Designing a minibinder against a TetR/AcrR family regulator

A lone tryptophan stands out among the valines, arginines and other mostly helical residues of this binding site. The target is a TetR/AcrR family transcriptional regulator C-terminal domain-containing protein from Gammaproteobacteria.

Target sequence: HAEVALREQLRDLLTGKMRTLNDSSFLDLARVVVGATIHSPERAQVWLARINEREETFSAWIRAAQKDGRLKPVDPGFAATQVHALLKSFAFWPQVTFGAALLSPEKQDEIVESTLNLFLGWYEKPTAS

Starting binder, 63 residues: MRKEEKKELRKKILDKLYKQGQELADKIDNPSDGDSEEEIDKILDELFDVFELYEYYKFIIDQ

Backbone model:
């Protein structure tokens, strides 16, 4: 029961993030921000700091699951960064930097499932059996 | 009814944020004569605010 609930909780978070990323207006705005900051490390650091403040949702979820004994010990910020990287490598950076098309619903589902398998396959604690 | 009104409000908010973001982008790409680095940084801060609000409304409303 808890294992099913954990996977579905993470699926909901990943799906919500994927919907945000798979939005042409969002990606247009992101492209402007990237373009305005990519040649200025100082401005890029300001942007990075704001991103880190806003992406607390995964870190908080990871901390709660660890407190409940469901995930292995790991720095929650590090693990959250890995999750975001898995999504953004398909749904963000190609679109922002190379003009790739938005992902099909089938590809979105594939990436979400793969991310669930990779993350939980490593970080989920086994149930007592 | 109320669900449909939320969808329309969300669309209006997102459209407005997108337009604001594009206007800020134009200022960064076409700076006025005499714009200082400080003025450009303020425009960037506004753009960051618009981007974060867009993401917030997109993410929260879709839940």
């Amino acid at each position: 029961h808890a294992e099913v609930a954990l996977r579905e909780q993470l699926r909901d978070l990943l799906t919500g993030k994927m919907r945000t990323l798979n939005d042409s207006s969002f990606l247009d705005l992101a492209r402007v921000v990237v373009g305005a900051t990519i040649h200025s490390p100082e401005r890029a650091q300001v942007w990075l700091a704001r991103i880190n403040e806003r992406e607390e949702t995964f870190s908080a979820w990871i901390r709660a699951a660890q407190k409940d004994g469901r995930l292995k010990p790991v720095d929650p910020g590090f693990a959250a960064t890995q999750v975001h990287a898995l999504l953004k490598s398909f749904a963000f950076w190609p679109q922002v930097t190379f003009g790739a098309a938005l992902l099909s619903p089938e590809k979105q589902d594939e990436i979400v499932e793969s991310t669930l398998n990779l993350f939980l396959g490593w970080y989920e604690k086994p149930t007592a059996s | 009814m109320r669900k449909e009104e939320k969808k329309e409000l969300r669309k209006k908010i997102l459209d407005k944020l997108y337009k604001q973001g594009q206007e800020l982008a134009d200022k960064i790409d076409n700076p006025s004569d005499g714009d200082s680095e400080e003025e450009i940084d303020k425009i960037l801060d506004e753009l960051f605010d618009v981007f974060e609000l867009y993401e917030y409304y997109k993410f929260i409303i879709d839940q």

Nothing here is measured: all structures and effects on binding are computed predictions.

The binder starts with two helices against the target. Helix 2 makes most of the contacts, with F48 and F51 both meeting the tryptophan, target W47. Each candidate makes one or more swaps in the current lead, the best design so far.

K11→R, Y54→N and Y56→D together produce much looser predicted binding than the starting design. Binder Y54, on helix 2, originally hydrogen-bonds to target D23 and lies against S25, F26 and L29, while the other two positions hardly engage. Losing that ring is a plausible cause, but the candidate cannot be placed reliably.

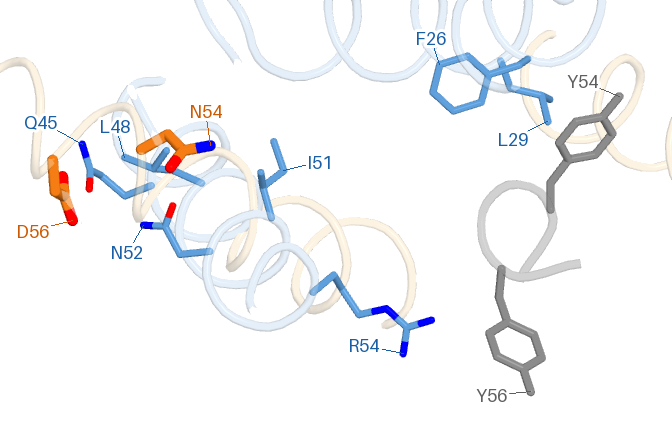
Y54→N and Y56→D overlaid on the starting pose near target F26, L29 and R54, with old side chains gray, new ones orange and target residues blue. These views use one predicted model apiece and draw its polar contacts as dashes; only those that persist from model to model count as bonds in the text.

For K58→A, F59→E and D62→H, the computed call is that binding is up. A58 gives up a salt bridge to target D23, but E59 turns a packing contact with target K17 into a charge pair. In the binder's terminal loop, H62 hydrogen-bonds to target D23 and makes a backbone hydrogen bond with R19. The swaps share the credit, and all enter the current lead.

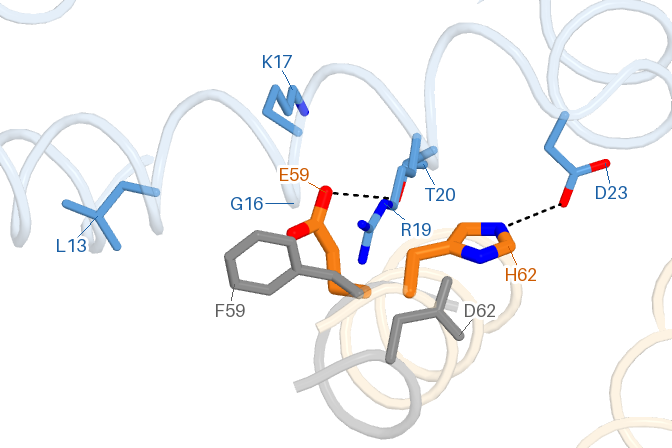
F59→E and D62→H beside target K17, R19, T20 and D23.

With Y54→N alone, predicted recognition of the target is far poorer. Asparagine hydrogen-bonds to target S25 and still meets L29, but no longer reaches D23 or F26. The bridge from binder E59 to target K17 also goes, suggesting that the tyrosine helps seat this end of the current lead.

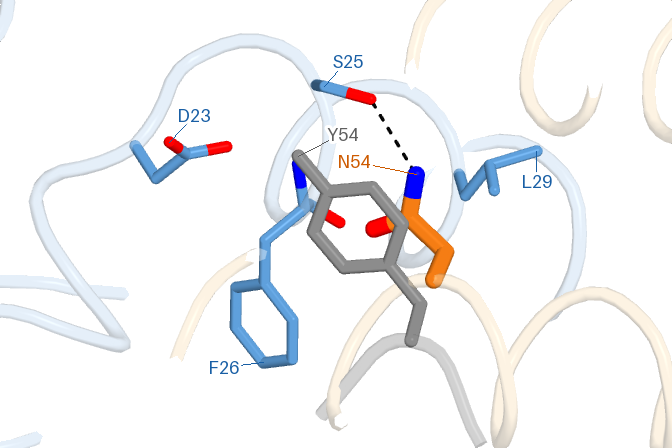
Y54→N beside target D23, S25, F26 and L29.

Our model estimates that F48→L leaves binding about the same. Leucine keeps target V33, W47 and R50 while letting go of T37 and V46, so a smaller hydrophobic side chain seems adequate. The current lead retains F48.

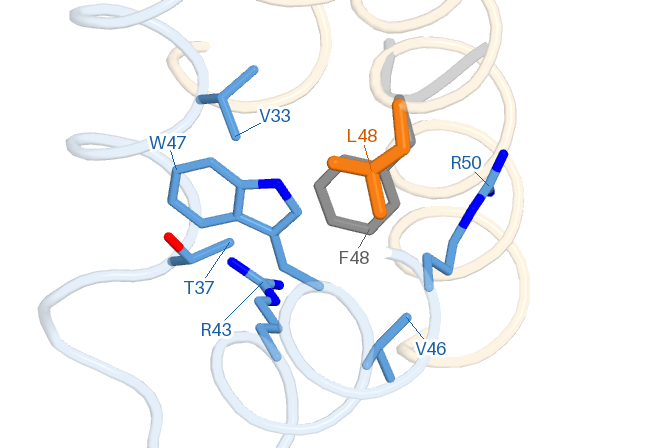
F48→L among target V33, T37, V46, W47 and R50.

Predicted binding after L44→A is reduced. The helix 2 leucine rests against target T37 and R43, whereas alanine meets R43 and W47. Binder I28 also loses target A36, and binder D45 its bridge to target R50. Removing bulk probably makes the neighbors settle differently.

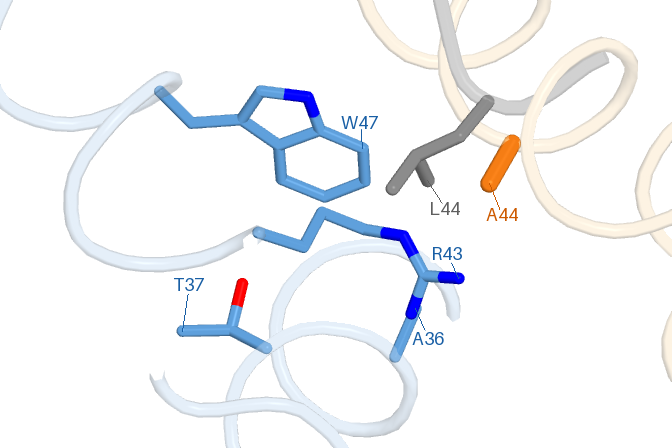
L44→A near target A36, T37, R43 and W47.

Modelled binding by the D45→R candidate resembles that of the current lead. Aspartate forms a salt bridge with target R50, which arginine only grazes. Other binder acids near R50 may make this bridge dispensable. The swap is not kept.

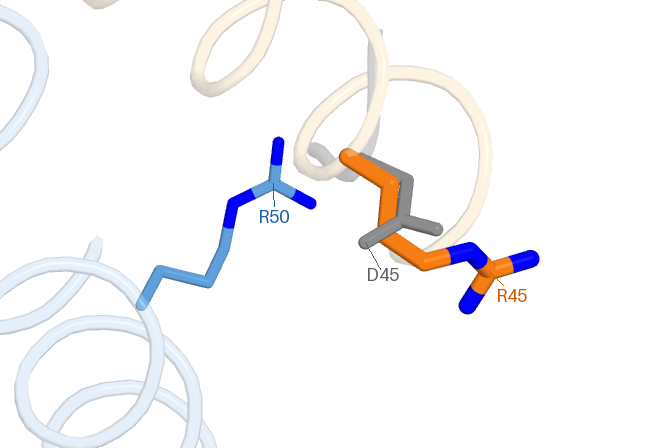
D45→R beside target R50.

Q22→A with F51→N produces looser predicted binding than the current lead. Binder F51 fills a hydrophobic patch of target F26, L29, A30, V33 and W47, which the small, polar asparagine only skims. Binder position 22 makes glancing contact either way, so the missing ring is the likelier cause, though it is not tested alone.

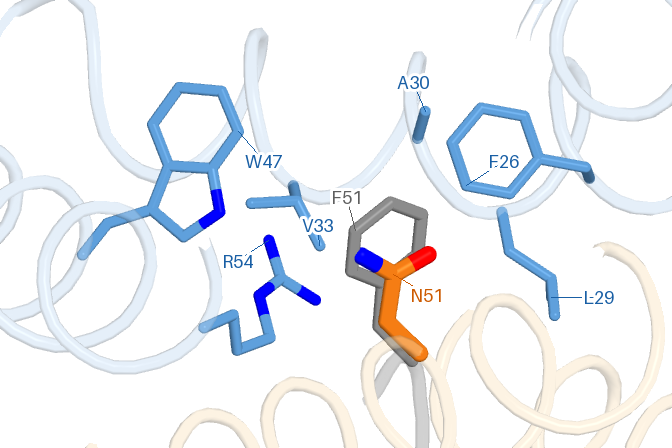
F51→N among target F26, L29, A30, V33 and W47.

The computed call for L47→R, F48→L and E52→P is that binding is sharply down, with no dependable placement. Arginine puts a charge where binder L47 meets target V32 and V33. Proline removes an acid paired with target R50 and may distort helix 2. Since F48→L is tolerated alone, suspicion falls on the other swaps or the combination.

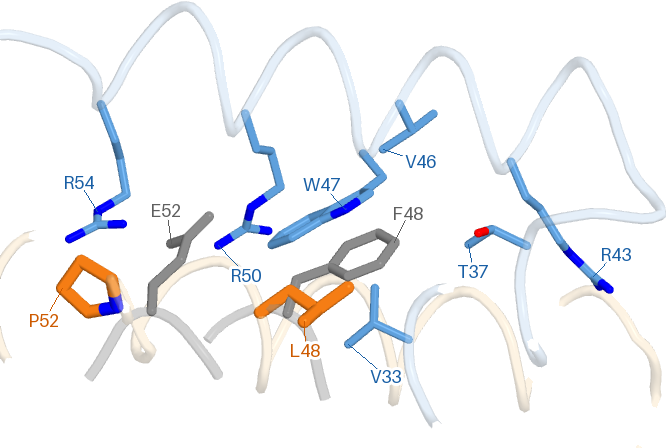
F48→L and E52→P overlaid on the earlier pose near target V33, W47, R50 and R54.

In the Q22→N candidate, predicted recognition is intact. The helix 1 glutamine only brushes target D28, L29 and V32, and the shorter amide still brushes L29, so there seems little to lose. The current lead stays as it is.

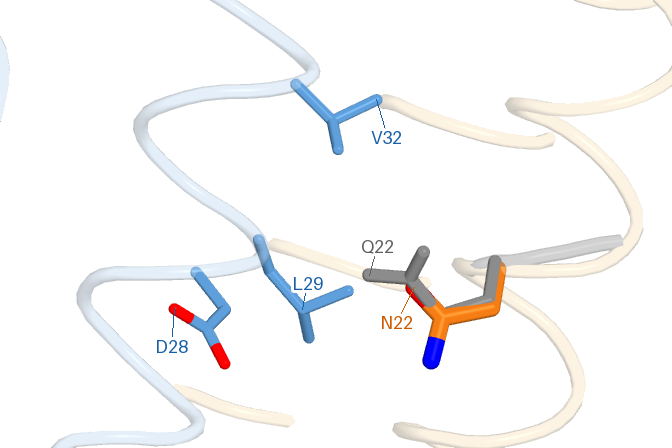
Q22→N near target D28, L29 and V32.

By our model's estimate, Q63→E makes no real difference to binding. The binder's last residue goes from a faint touch on target R19 to no lasting contact, and binder H62 slips off target T20 at no apparent cost. The swap is set aside.

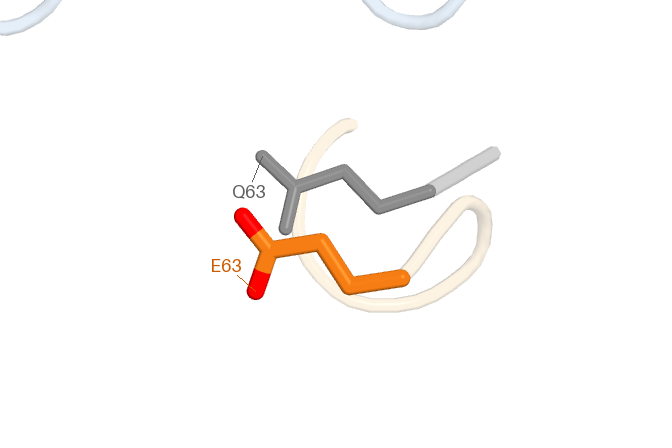
Q63→E, with no target residue close enough to be drawn.

After I40→E, Y54→R and Y56→F, predicted binding is greatly reduced. Binder I40 and Y56 sit at the fringe, near target R43 and R54 respectively, while binder Y54 covers target F26 and L29. Arginine may suit that nonpolar surface poorly, but there is no trustworthy pose to check this against.

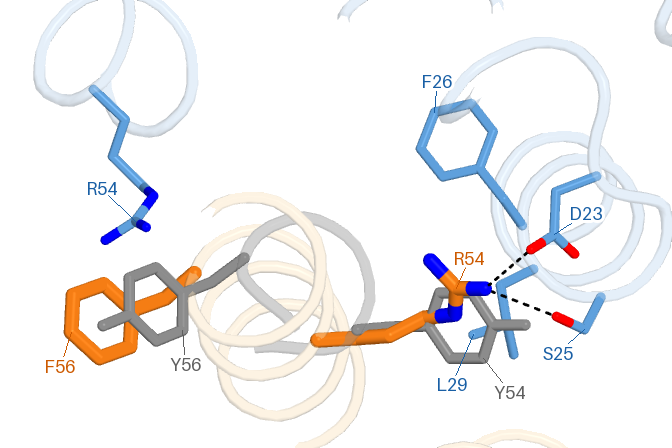
Y54→R and Y56→F with target D23, S25, F26, L29 and R54.

With D29→N and Y54→N, modelled binding surpasses that of the current lead. Binder N54 holds only target L29, and binder N29 lightly meets target G35 and A36, where aspartate had no stable contact. Helix 1 changes partners: L14 gains target S25, I28 gains target R43, and Y18 gains target V32 while losing its hydrogen bond to target D28. Since Y54→N alone fares badly in the same background, D29→N makes the difference, perhaps by letting helix 1 resettle, as its own contacts explain little. Both swaps carry forward.

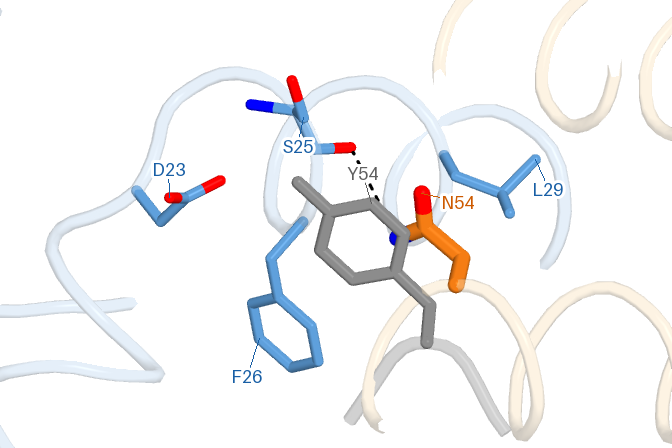
Y54→N with target D23, S25, F26 and L29.

L47→Q, F48→V and D49→E produce much looser predicted binding, and the binder's position becomes uncertain. In the current lead, L47 and F48 cover target V33, with F48 extending to target W47, and D49 pairs with target R50. Glutamate preserves the charge, so the thinning of the hydrophobic pair is the more probable cause.

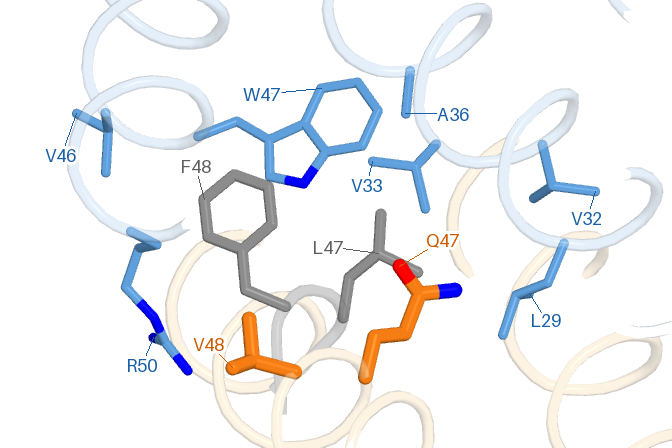
L47→Q and F48→V overlaid on the earlier pose near target V32, V33, W47 and R50.

For N54→V with E59→N, the prediction is that binding is far down. Valine only skirts target F26 and L29, where asparagine sat against L29, while binder N59 turns a faint contact with target T20 into a hydrogen bond. The binder shifts, undoing some of the recent helix 1 contacts. Neither swap can be blamed alone.

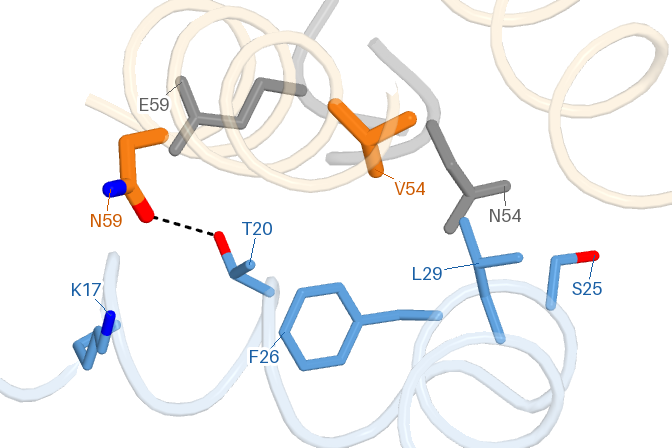
N54→V and E59→N near target K17, T20, F26 and L29.

In the candidate with R10→K and E55→D, predicted recognition is far poorer. Both swaps preserve charge but shorten reach. Lysine loses the salt bridge that binder R10 makes from helix 1 to target D23, and aspartate scarcely reaches target F26, against which binder E55 rests. Length appears to matter at one or both positions.

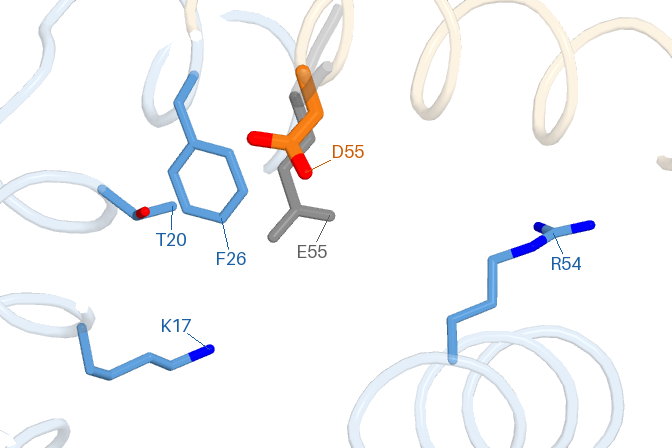
E55→D near target K17, T20, F26 and R54.

Our model estimates that N29→F greatly diminishes binding. The ring presses on target G35 and A36, which asparagine only approaches, and binder D41 gains a bridge to target R43. However, binder Y18 loses target V32 and binder I28 loses target R43. The added bulk may unseat helix 1, though the contacts do not explain so large a drop.

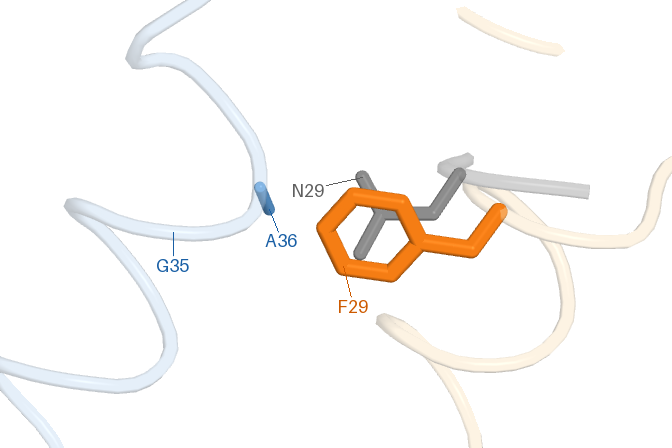
N29→F beside target G35 and A36.

Predicted binding after L14→Q is improved. On helix 1, glutamine keeps the leucine's contact with target S25 and adds a hydrogen bond to D23. An amide probably suits this polar edge better than a hydrocarbon does. This candidate becomes the current lead.

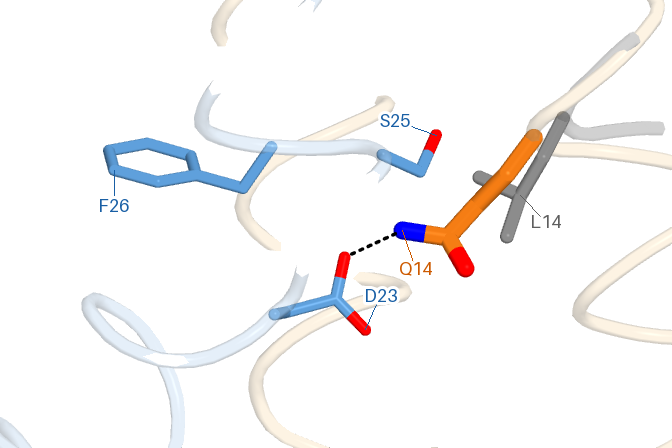
L14→Q beside target D23, S25 and F26.

Modelled binding with Y18→F and D45→E resembles that of the current lead. Either ring lies against target D28, L29 and V32, and either acid pairs with target R50, so the hydroxyl and the acid's length seem unimportant. Neither swap is kept.

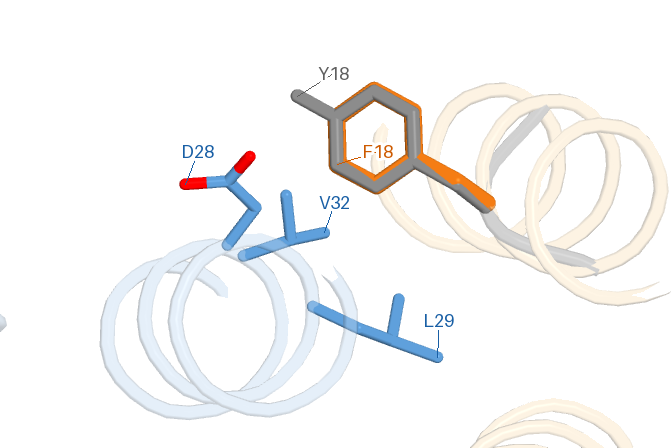
Y18→F against target D28, L29 and V32.

The best design overall carries L14→Q, D29→N, Y54→N, K58→A, F59→E and D62→H, and is predicted to bind far better than the start.

Final binder: MRKEEKKELRKKIQDKLYKQGQELADKINNPSDGDSEEEIDKILDELFDVFELNEYYAEIIHQ

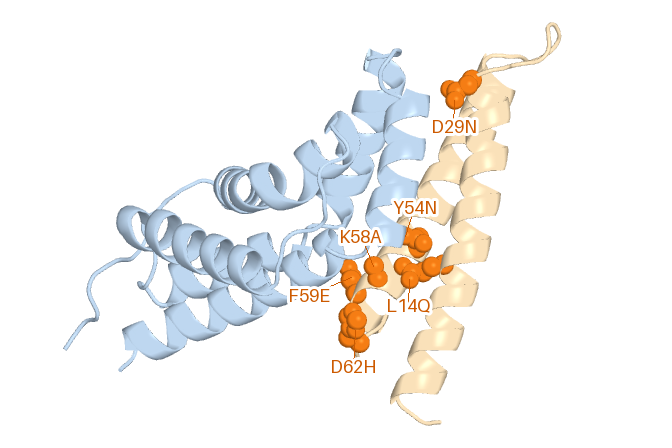
The final complex, with the target pale blue, the binder pale orange and side chains that differ from the start as orange spheres.

The predictions favor a hydrophobic face on binder helix 2, with L44, L47, F48 and F51 covering target F26, L29, V33, R43 and W47. Leucine serves at binder position 48, but alanine at 44 fares worse, as do combinations with polar residues at 47 or 51 or proline at 52. On helix 1, either tyrosine or phenylalanine fits position 18.

Around that core, the predictions favor polar side chains with enough reach: glutamine at binder position 14 for target D23, the A58, E59 and H62 set near target R19, T20 and D23, and binder R10 and E55 left unshortened. Acids line up with target R50, though the one at binder position 45 is dispensable. Binder positions 29 and 54 are best chosen together: asparagine at 54 is favored only alongside asparagine at 29, where a bulky ring is best avoided.